# Design review of a nanobody against a hemerythrin-like protein

The target is a hemerythrin-like domain-containing protein from Pseudomonadota: MQKFHLAWDESRHSLGIPSLDRQHRGMMDLVNELAEAVAHGCSYEQAHQQMEKILDFVADHFADEEALMRKHDFPGLKQHAAEHEKLLREAATLMETYDAGHADRALLITAFLTDCVENHILHEDRVVSQYFREQGIKAD

The starting binder is a 115-residue nanobody: QVQLQESGGGLVQAGGSLRLSCAVSGISVSEVRVYWYRQAPGKQRELVAIIVTNGQTLYADSAKGRFTISRDNTKNTVYLQMDNLKPEDTAVYYCNAARPPDHYWGQGTQVTVSS

Here is the predicted structure of the unmutated complex.
Amino acid sequence: MQKFHLAWDESRHSLGIPSLDRQHRGMMDLVNELAEAVAHGCSYEQAHQQMEKILDFVADHFADEEALMRKHDFPGLKQHAAEHEKLLREAATLMETYDAGHADRALLITAFLTDCVENHILHEDRVVSQYFREQGIKAD
Amino acid sequence: QVQLQESGGGLVQAGGSLRLSCAVSGISVSEVRVYWYRQAPGKQRELVAIIVTNGQTLYADSAKGRFTISRDNTKNTVYLQMDNLKPEDTAVYYCNAARPPDHYWGQGTQVTVSS
Repeated sequence: MQKFHLAWDESRHSLGIPSLDRQHRGMMDLVNELAEAVAHGCSYEQAHQQMEKILDFVADHFADEEALMRKHDFPGLKQHAAEHEKLLREAATLMETYDAGHADRALLITAFLTDCVENHILHEDRVVSQYFREQGIKAD
Repeated sequence: QVQLQESGGGLVQAGGSLRLSCAVSGISVSEVRVYWYRQAPGKQRELVAIIVTNGQTLYADSAKGRFTISRDNTKNTVYLQMDNLKPEDTAVYYCNAARPPDHYWGQGTQVTVSS
């Protein structure tokens, strides 16, 4: 049986910004922990705690990205921040509906977080890293 | 614009196999999350399997070890291979594709497993 796992691929995922790359790897690790727990029939409490940890991490990550974009006058900051708000709101909604009687919610949240992490890196954050490269900005 | 069409259901004896297909038009299957759900008479609809945009898969406990979700980008189709079928697998099976904020549903295909 194929096991769910997000693997860091430097060529696909690296933005060339070490602090953001570390955070993205951390987010992938946390999602993998949730997926593993769900695959092994974790308790409601275990899944809920992991989901809360992931949301806190994502919120902190988004705040750091926005601060970096603001520091370097990234012209797409407003649109990028709006996407962050949308993703956080959708995640919060999924969390509010999670309870022990809806075991499939953990699978739905895992799938959502997977796409959020991968698509955000590959499509949204890459635009930021391209801008920094074009402007000669060496962000930490 | 986005349409999903399930096929491949039918009557099968316990222990048998079926492969369901979800043909997608109007969007690439590699750009959406695709879910299989099922609903038995008198029961709530339940999740069976998910394939996420990066191609990885997730399964409900009832499906693990017996069902396999897969995707063929050339045919723009998602499959549910169902092996070692049991009478409790009898249900209408639906595919669903997520393109937030929208979700698109097929009309369902009946699977009936006789003892």

The site is a helical face plus a loop near the target's N-terminus. Binder Y35, L47, I50, V52 and L58 cover a hydrophobic patch formed by target L107, L108 and A111. Binder R33 and T53 engage target D115, while binder Q56 meets the loop at target F4 and H5. Numbering is sequential along each chain and follows no antibody scheme.

All structures and binding changes here are computed predictions, with nothing measured in the lab.

Round 1. With P101G in CDR3, the new variant is predicted to outperform the starting binder. Proline has no steady contact, whereas the glycine backbone hydrogen-bonds to target E90. Glycine supplies flexibility and an amide hydrogen that proline lacks, which probably permits this bond. Binder N54 also gains a hydrogen bond to target E118. This variant becomes the working design.

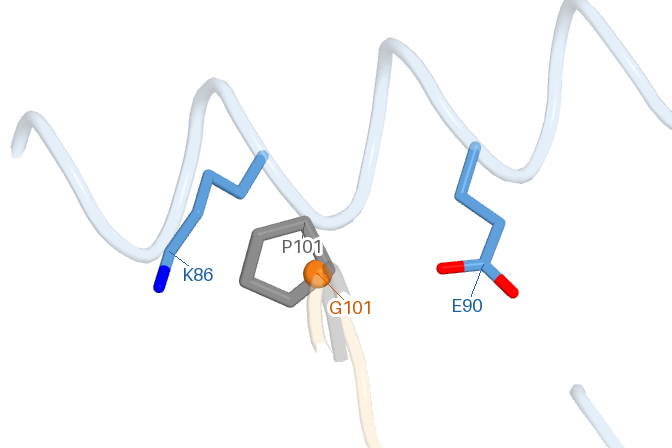
P101G near target K86 and E90, with the old binder overlaid on the new pose, the old side chain gray, the new one orange and target residues blue. In every panel, a dashed line is a polar contact in that particular model; the discussion ignores those that don't recur across predictions.

Round 2. The CDR2 edit V52I is classed as neutral for predicted affinity. Valine lies against target F4, A111 and D115, and the longer isoleucine also reaches target T114. The extra carbon fits but brings no clear benefit, so the working design keeps valine.

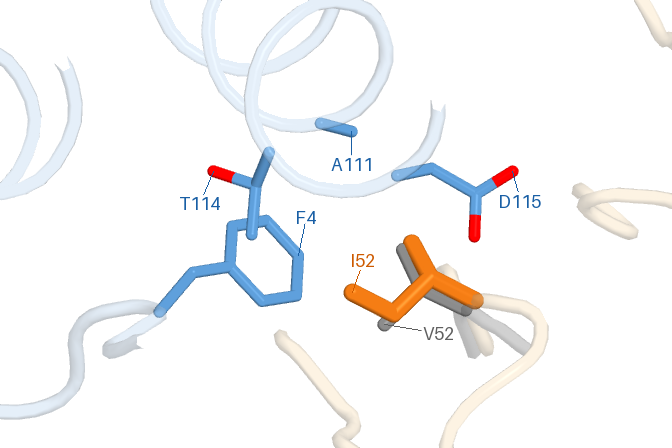
V52I with target F4, A111, T114 and D115.

Round 3. If we introduce T53S in CDR2, we see much looser predicted binding. Serine keeps the hydrogen bonds to target D115, but loses threonine's packing against that residue and its hydrogen bond to target N119. The threonine methyl may both fill space and orient the hydroxyl. T53 stays.

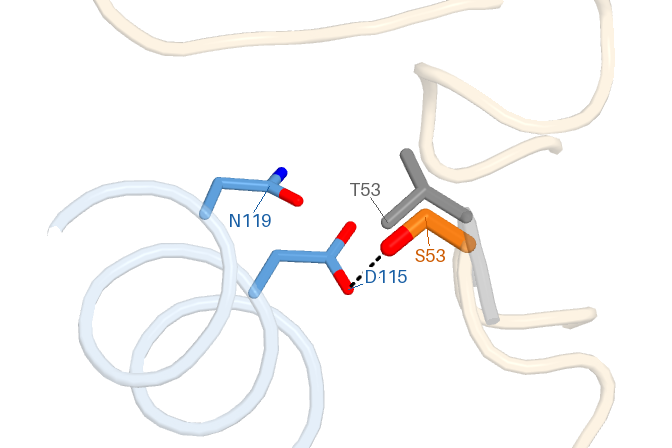
T53S with target D115 and N119.

Round 4. Here is what L58Q in CDR2 does: it raises predicted affinity greatly. Leucine rests against target Q2, F4 and L107. Glutamine lies along target K3, F4 and L107 and hydrogen-bonds to the backbone of target Q2, while binder T57 gains its own bond to that residue. Replacing leucine may let this stretch settle better against the target's loop. The edit is carried forward.

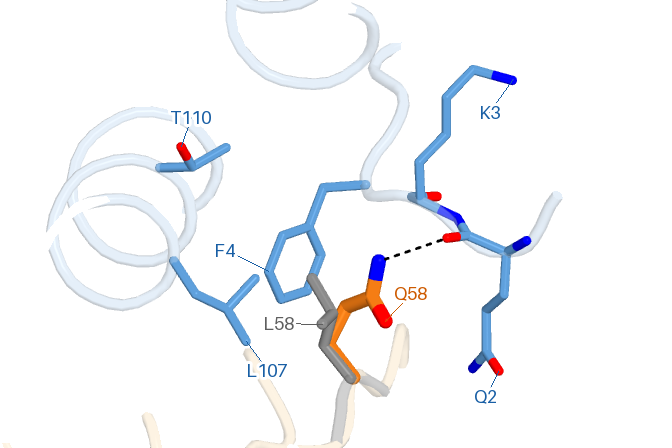
L58Q with target Q2, K3, F4, L107 and T110.

Round 5. It seems that R33I in CDR1 and V52T in CDR2, placed together in the working design, are unfavorable to modelled binding. Arginine forms salt bridges with target E90 and D115 and leans on target F112, while isoleucine only touches D115. Threonine at binder 52 keeps target F4 but gives up A111 and D115. Either loss could be responsible, and a new contact between binder P100 and target F112 does not compensate. Neither edit is kept.

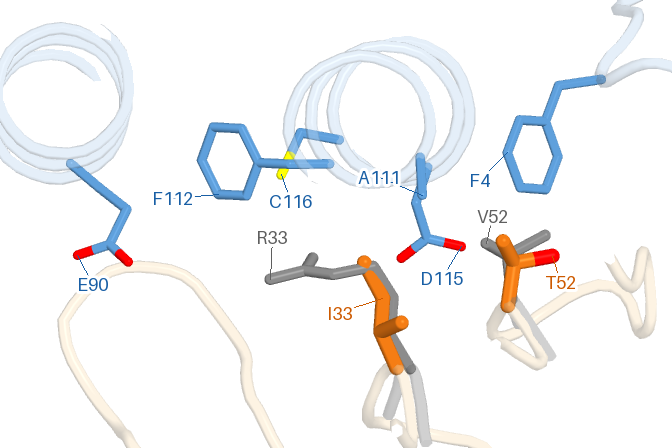
R33I and V52T with target F4, E90, A111, F112 and D115.

Round 6. With S28P in CDR1, the variant is expected to match the working design. Neither serine nor proline makes a lasting contact with the target, which likely explains the indifference. S28 remains.

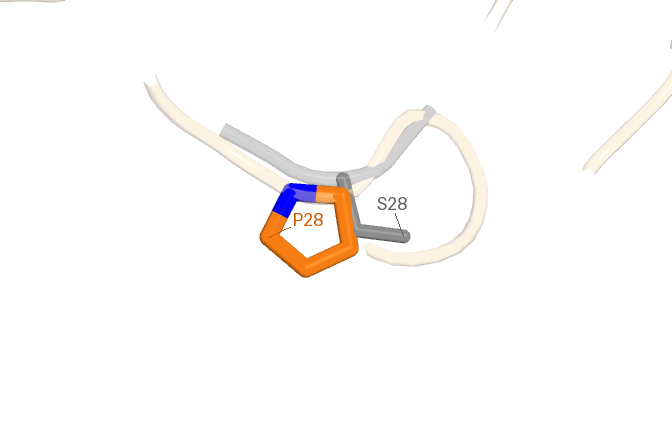
S28P, with no target residue near enough to draw.

Round 7. R33G in CDR1 with N54Q in CDR2 is classed as reducing predicted affinity. Glycine replaces arginine's salt bridges and packing with a backbone hydrogen bond to target D115. Glutamine touches target E118 without asparagine's hydrogen bond. Nearby, binder Y35 gains target A111 and binder P100 gains target F112, while binder L47 loses target L107. The lost polar interactions are a plausible cause, though the edits' shares cannot be separated. Both are dropped.

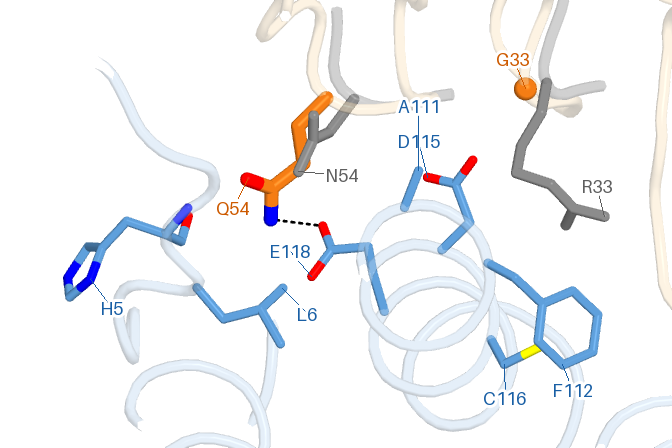
R33G and N54Q with target residues including A111, F112, D115 and E118.

Round 8. Introducing P100W in CDR3 gives far looser predicted binding. Proline sits against target L87 and C116. Tryptophan keeps both and extends to target N119, H120 and E124, and binder D102 gains a salt bridge with target K86. These added contacts do not explain the drop, although proline may help hold the loop's shape. P100 stays.

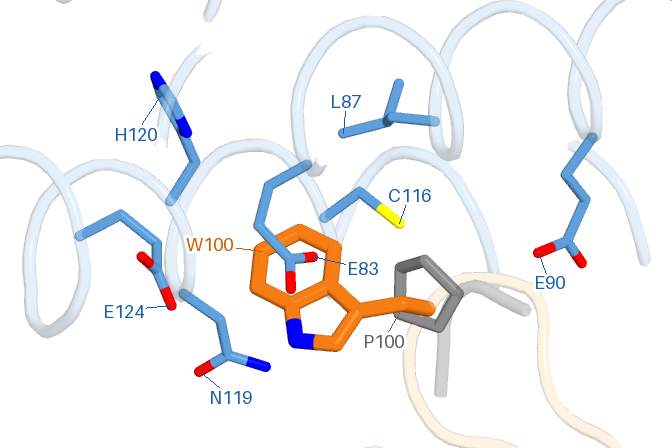
P100W with target residues including L87, C116, N119, H120 and E124.

Round 9. Together, V52I and Q58G in CDR2 raise predicted affinity. Isoleucine again adds target T114 to valine's contacts. Glycine gives up glutamine's bond to target Q2 and only grazes target F4 and L107. Binder I50 trades target F4 for L108, and binder P100 loses target L87. V52I alone is neutral in round 2, so the gain may come from glycine or from the pairing, perhaps through a reseating of CDR2. Glutamine's hydrogen bond appears dispensable in this setting. Both edits enter the working design.

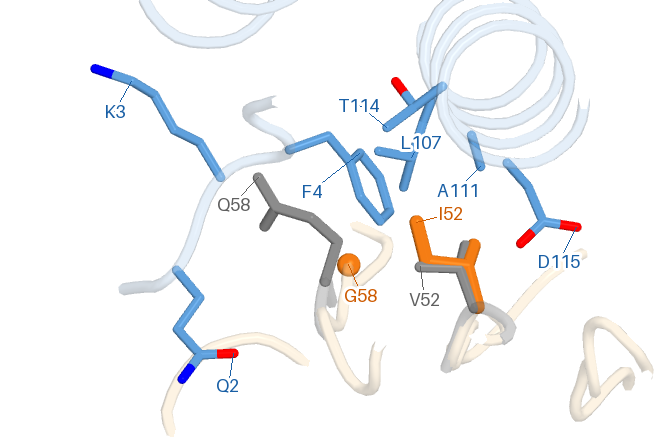
V52I and Q58G with target residues including Q2, F4, L107 and T114.

Round 10. R33K in CDR1 appears unfavorable to predicted binding. Lysine keeps the salt bridge and packing with target D115 but loses target E90 and F112, and binder P100 loses target C116. Positive charge alone seems insufficient, probably because arginine's longer, forked side chain can span both acids. R33 stays.

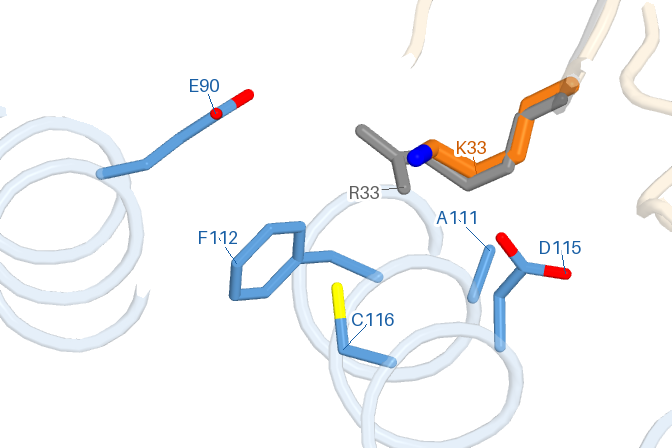
R33K with target E90, A111, F112, D115 and C116.

Round 11. If R33K is combined with G55N in CDR2, the working design is predicted to remain by far the better binder. Lysine again holds only target D115. Glycine brushes target Q2, whereas asparagine finds no steady partner, and binder P100 regains target L87. The steeper fall than in round 10 suggests an added cost from G55N. Contacts hardly explain it, but the CDR2 turn may need glycine's backbone freedom. Both edits are set aside.

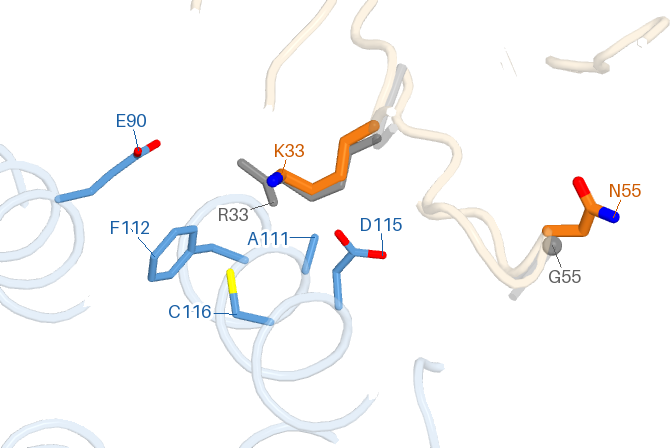
R33K and G55N with target E90, A111, F112, D115 and C116.

Round 12. Y59L in CDR2 is classed as affinity-neutral in the prediction. Both side chains merely skim target L107, so little seems to depend on the aromatic ring. Y59 remains.

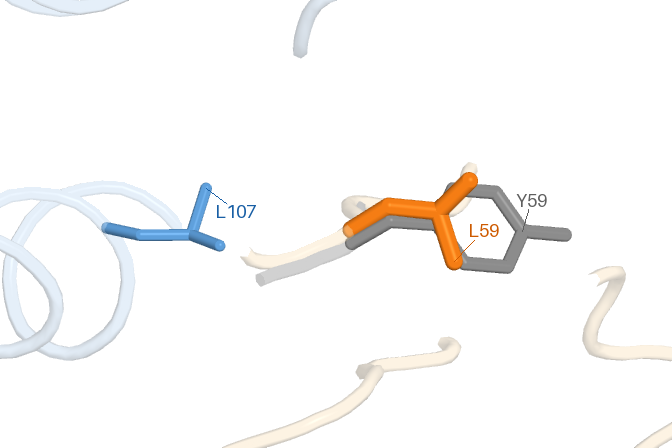
Y59L with target L107.

Round 13. If we introduce I50V in CDR2, predicted binding holds steady. Valine keeps isoleucine's contacts with target L107 and A111 but loses L108, and binder L47 loses target D104. This part of the patch seems to tolerate a slightly smaller hydrophobic side chain. The working design keeps I50.

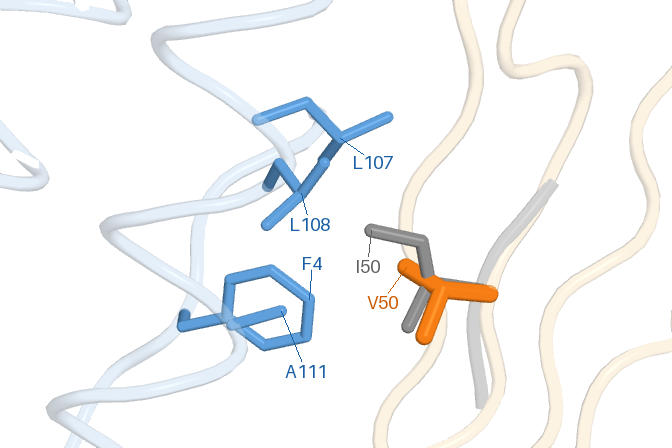
I50V with target F4, L107, L108 and A111.

Round 14. Here is what T53H and Y59W in CDR2 do: they leave predicted affinity about unchanged. Histidine keeps threonine's hydrogen bonding to target D115 and its packing against D115 and N119. It loses the bond to target N119 but adds bonds to target E118 and the D115 backbone. Tryptophan exchanges a glancing contact with target L107 for packing against target M1 and Q2, plus a backbone bond to Q2. Binder E31, P100 and H103 also gain contacts. The richer interface brings no net gain, and the edits could be offsetting each other. Neither is kept.

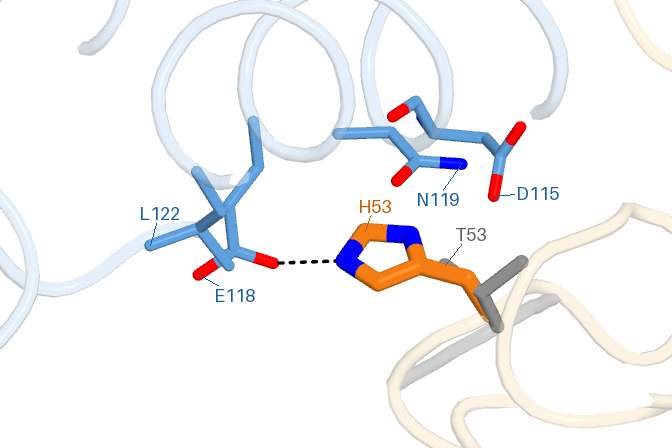
T53H with target D115, E118, N119 and L122.

Round 15. It seems that N54K in CDR2 is unfavorable to computed binding. Lysine replaces asparagine's hydrogen bond to target E118 with a salt bridge and packing, and it bonds to the backbone of target H5. Binder P100 also regains target L87. The contacts do not account for the decline, though confining a flexible, well-solvated lysine may carry a cost. N54 stays.

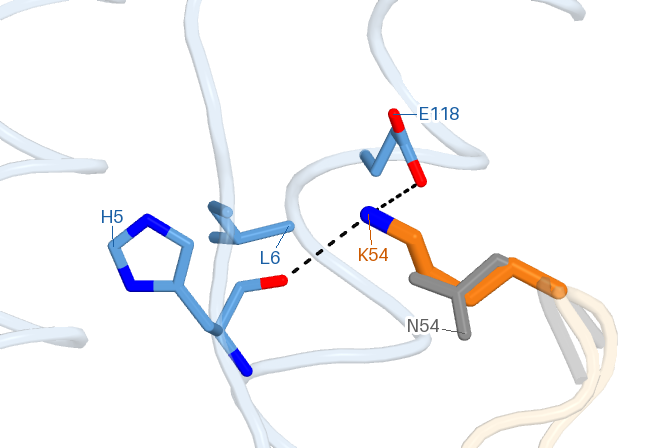
N54K with target H5, L6 and E118.

The best design overall comes from round 9 and differs from the start by V52I, L58G and P101G. It is predicted to bind far better than the starting nanobody, with a confidently modelled interface.

Its sequence is: QVQLQESGGGLVQAGGSLRLSCAVSGISVSEVRVYWYRQAPGKQRELVAIIITNGQTGYADSAKGRFTISRDNTKNTVYLQMDNLKPEDTAVYYCNAARPGDHYWGQGTQVTVSS

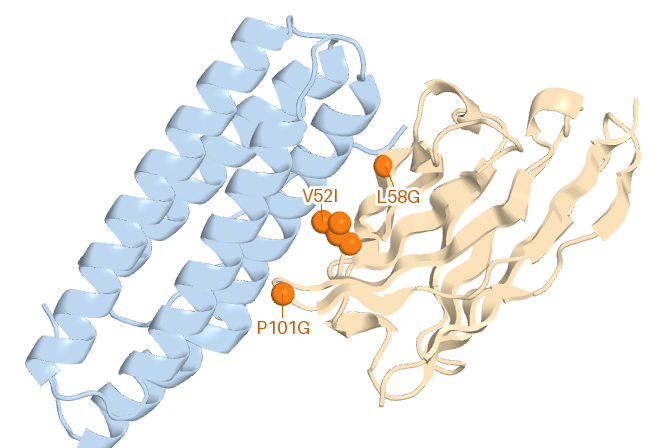
The final complex, with the target pale blue, the binder pale orange and side chains that differ from the start as orange spheres.

The predictions favor a binder anchored on the target's acidic residues. Arginine at binder 33 bridges target E90 and D115, threonine at binder 53 bonds to target D115 and N119, and asparagine at binder 54 bonds to target E118. Glycine at binder 101 offers its backbone to target E90, next to a proline at binder 100.

They also favor hydrophobic side chains at binder 35, 47, 50 and 52 over target F4, L107, L108 and A111, with valine or isoleucine tolerated at binder 50 and 52. At binder 58, glutamine is preferred to leucine, and glycine paired with I52 does better still.

The binder edits to avoid on this evidence are replacing R33, even with lysine, trimming T53 to serine, placing lysine at 54 or tryptophan at 100, and probably exchanging G55 for asparagine. Added contacts alone are a poor guide to predicted affinity at this site.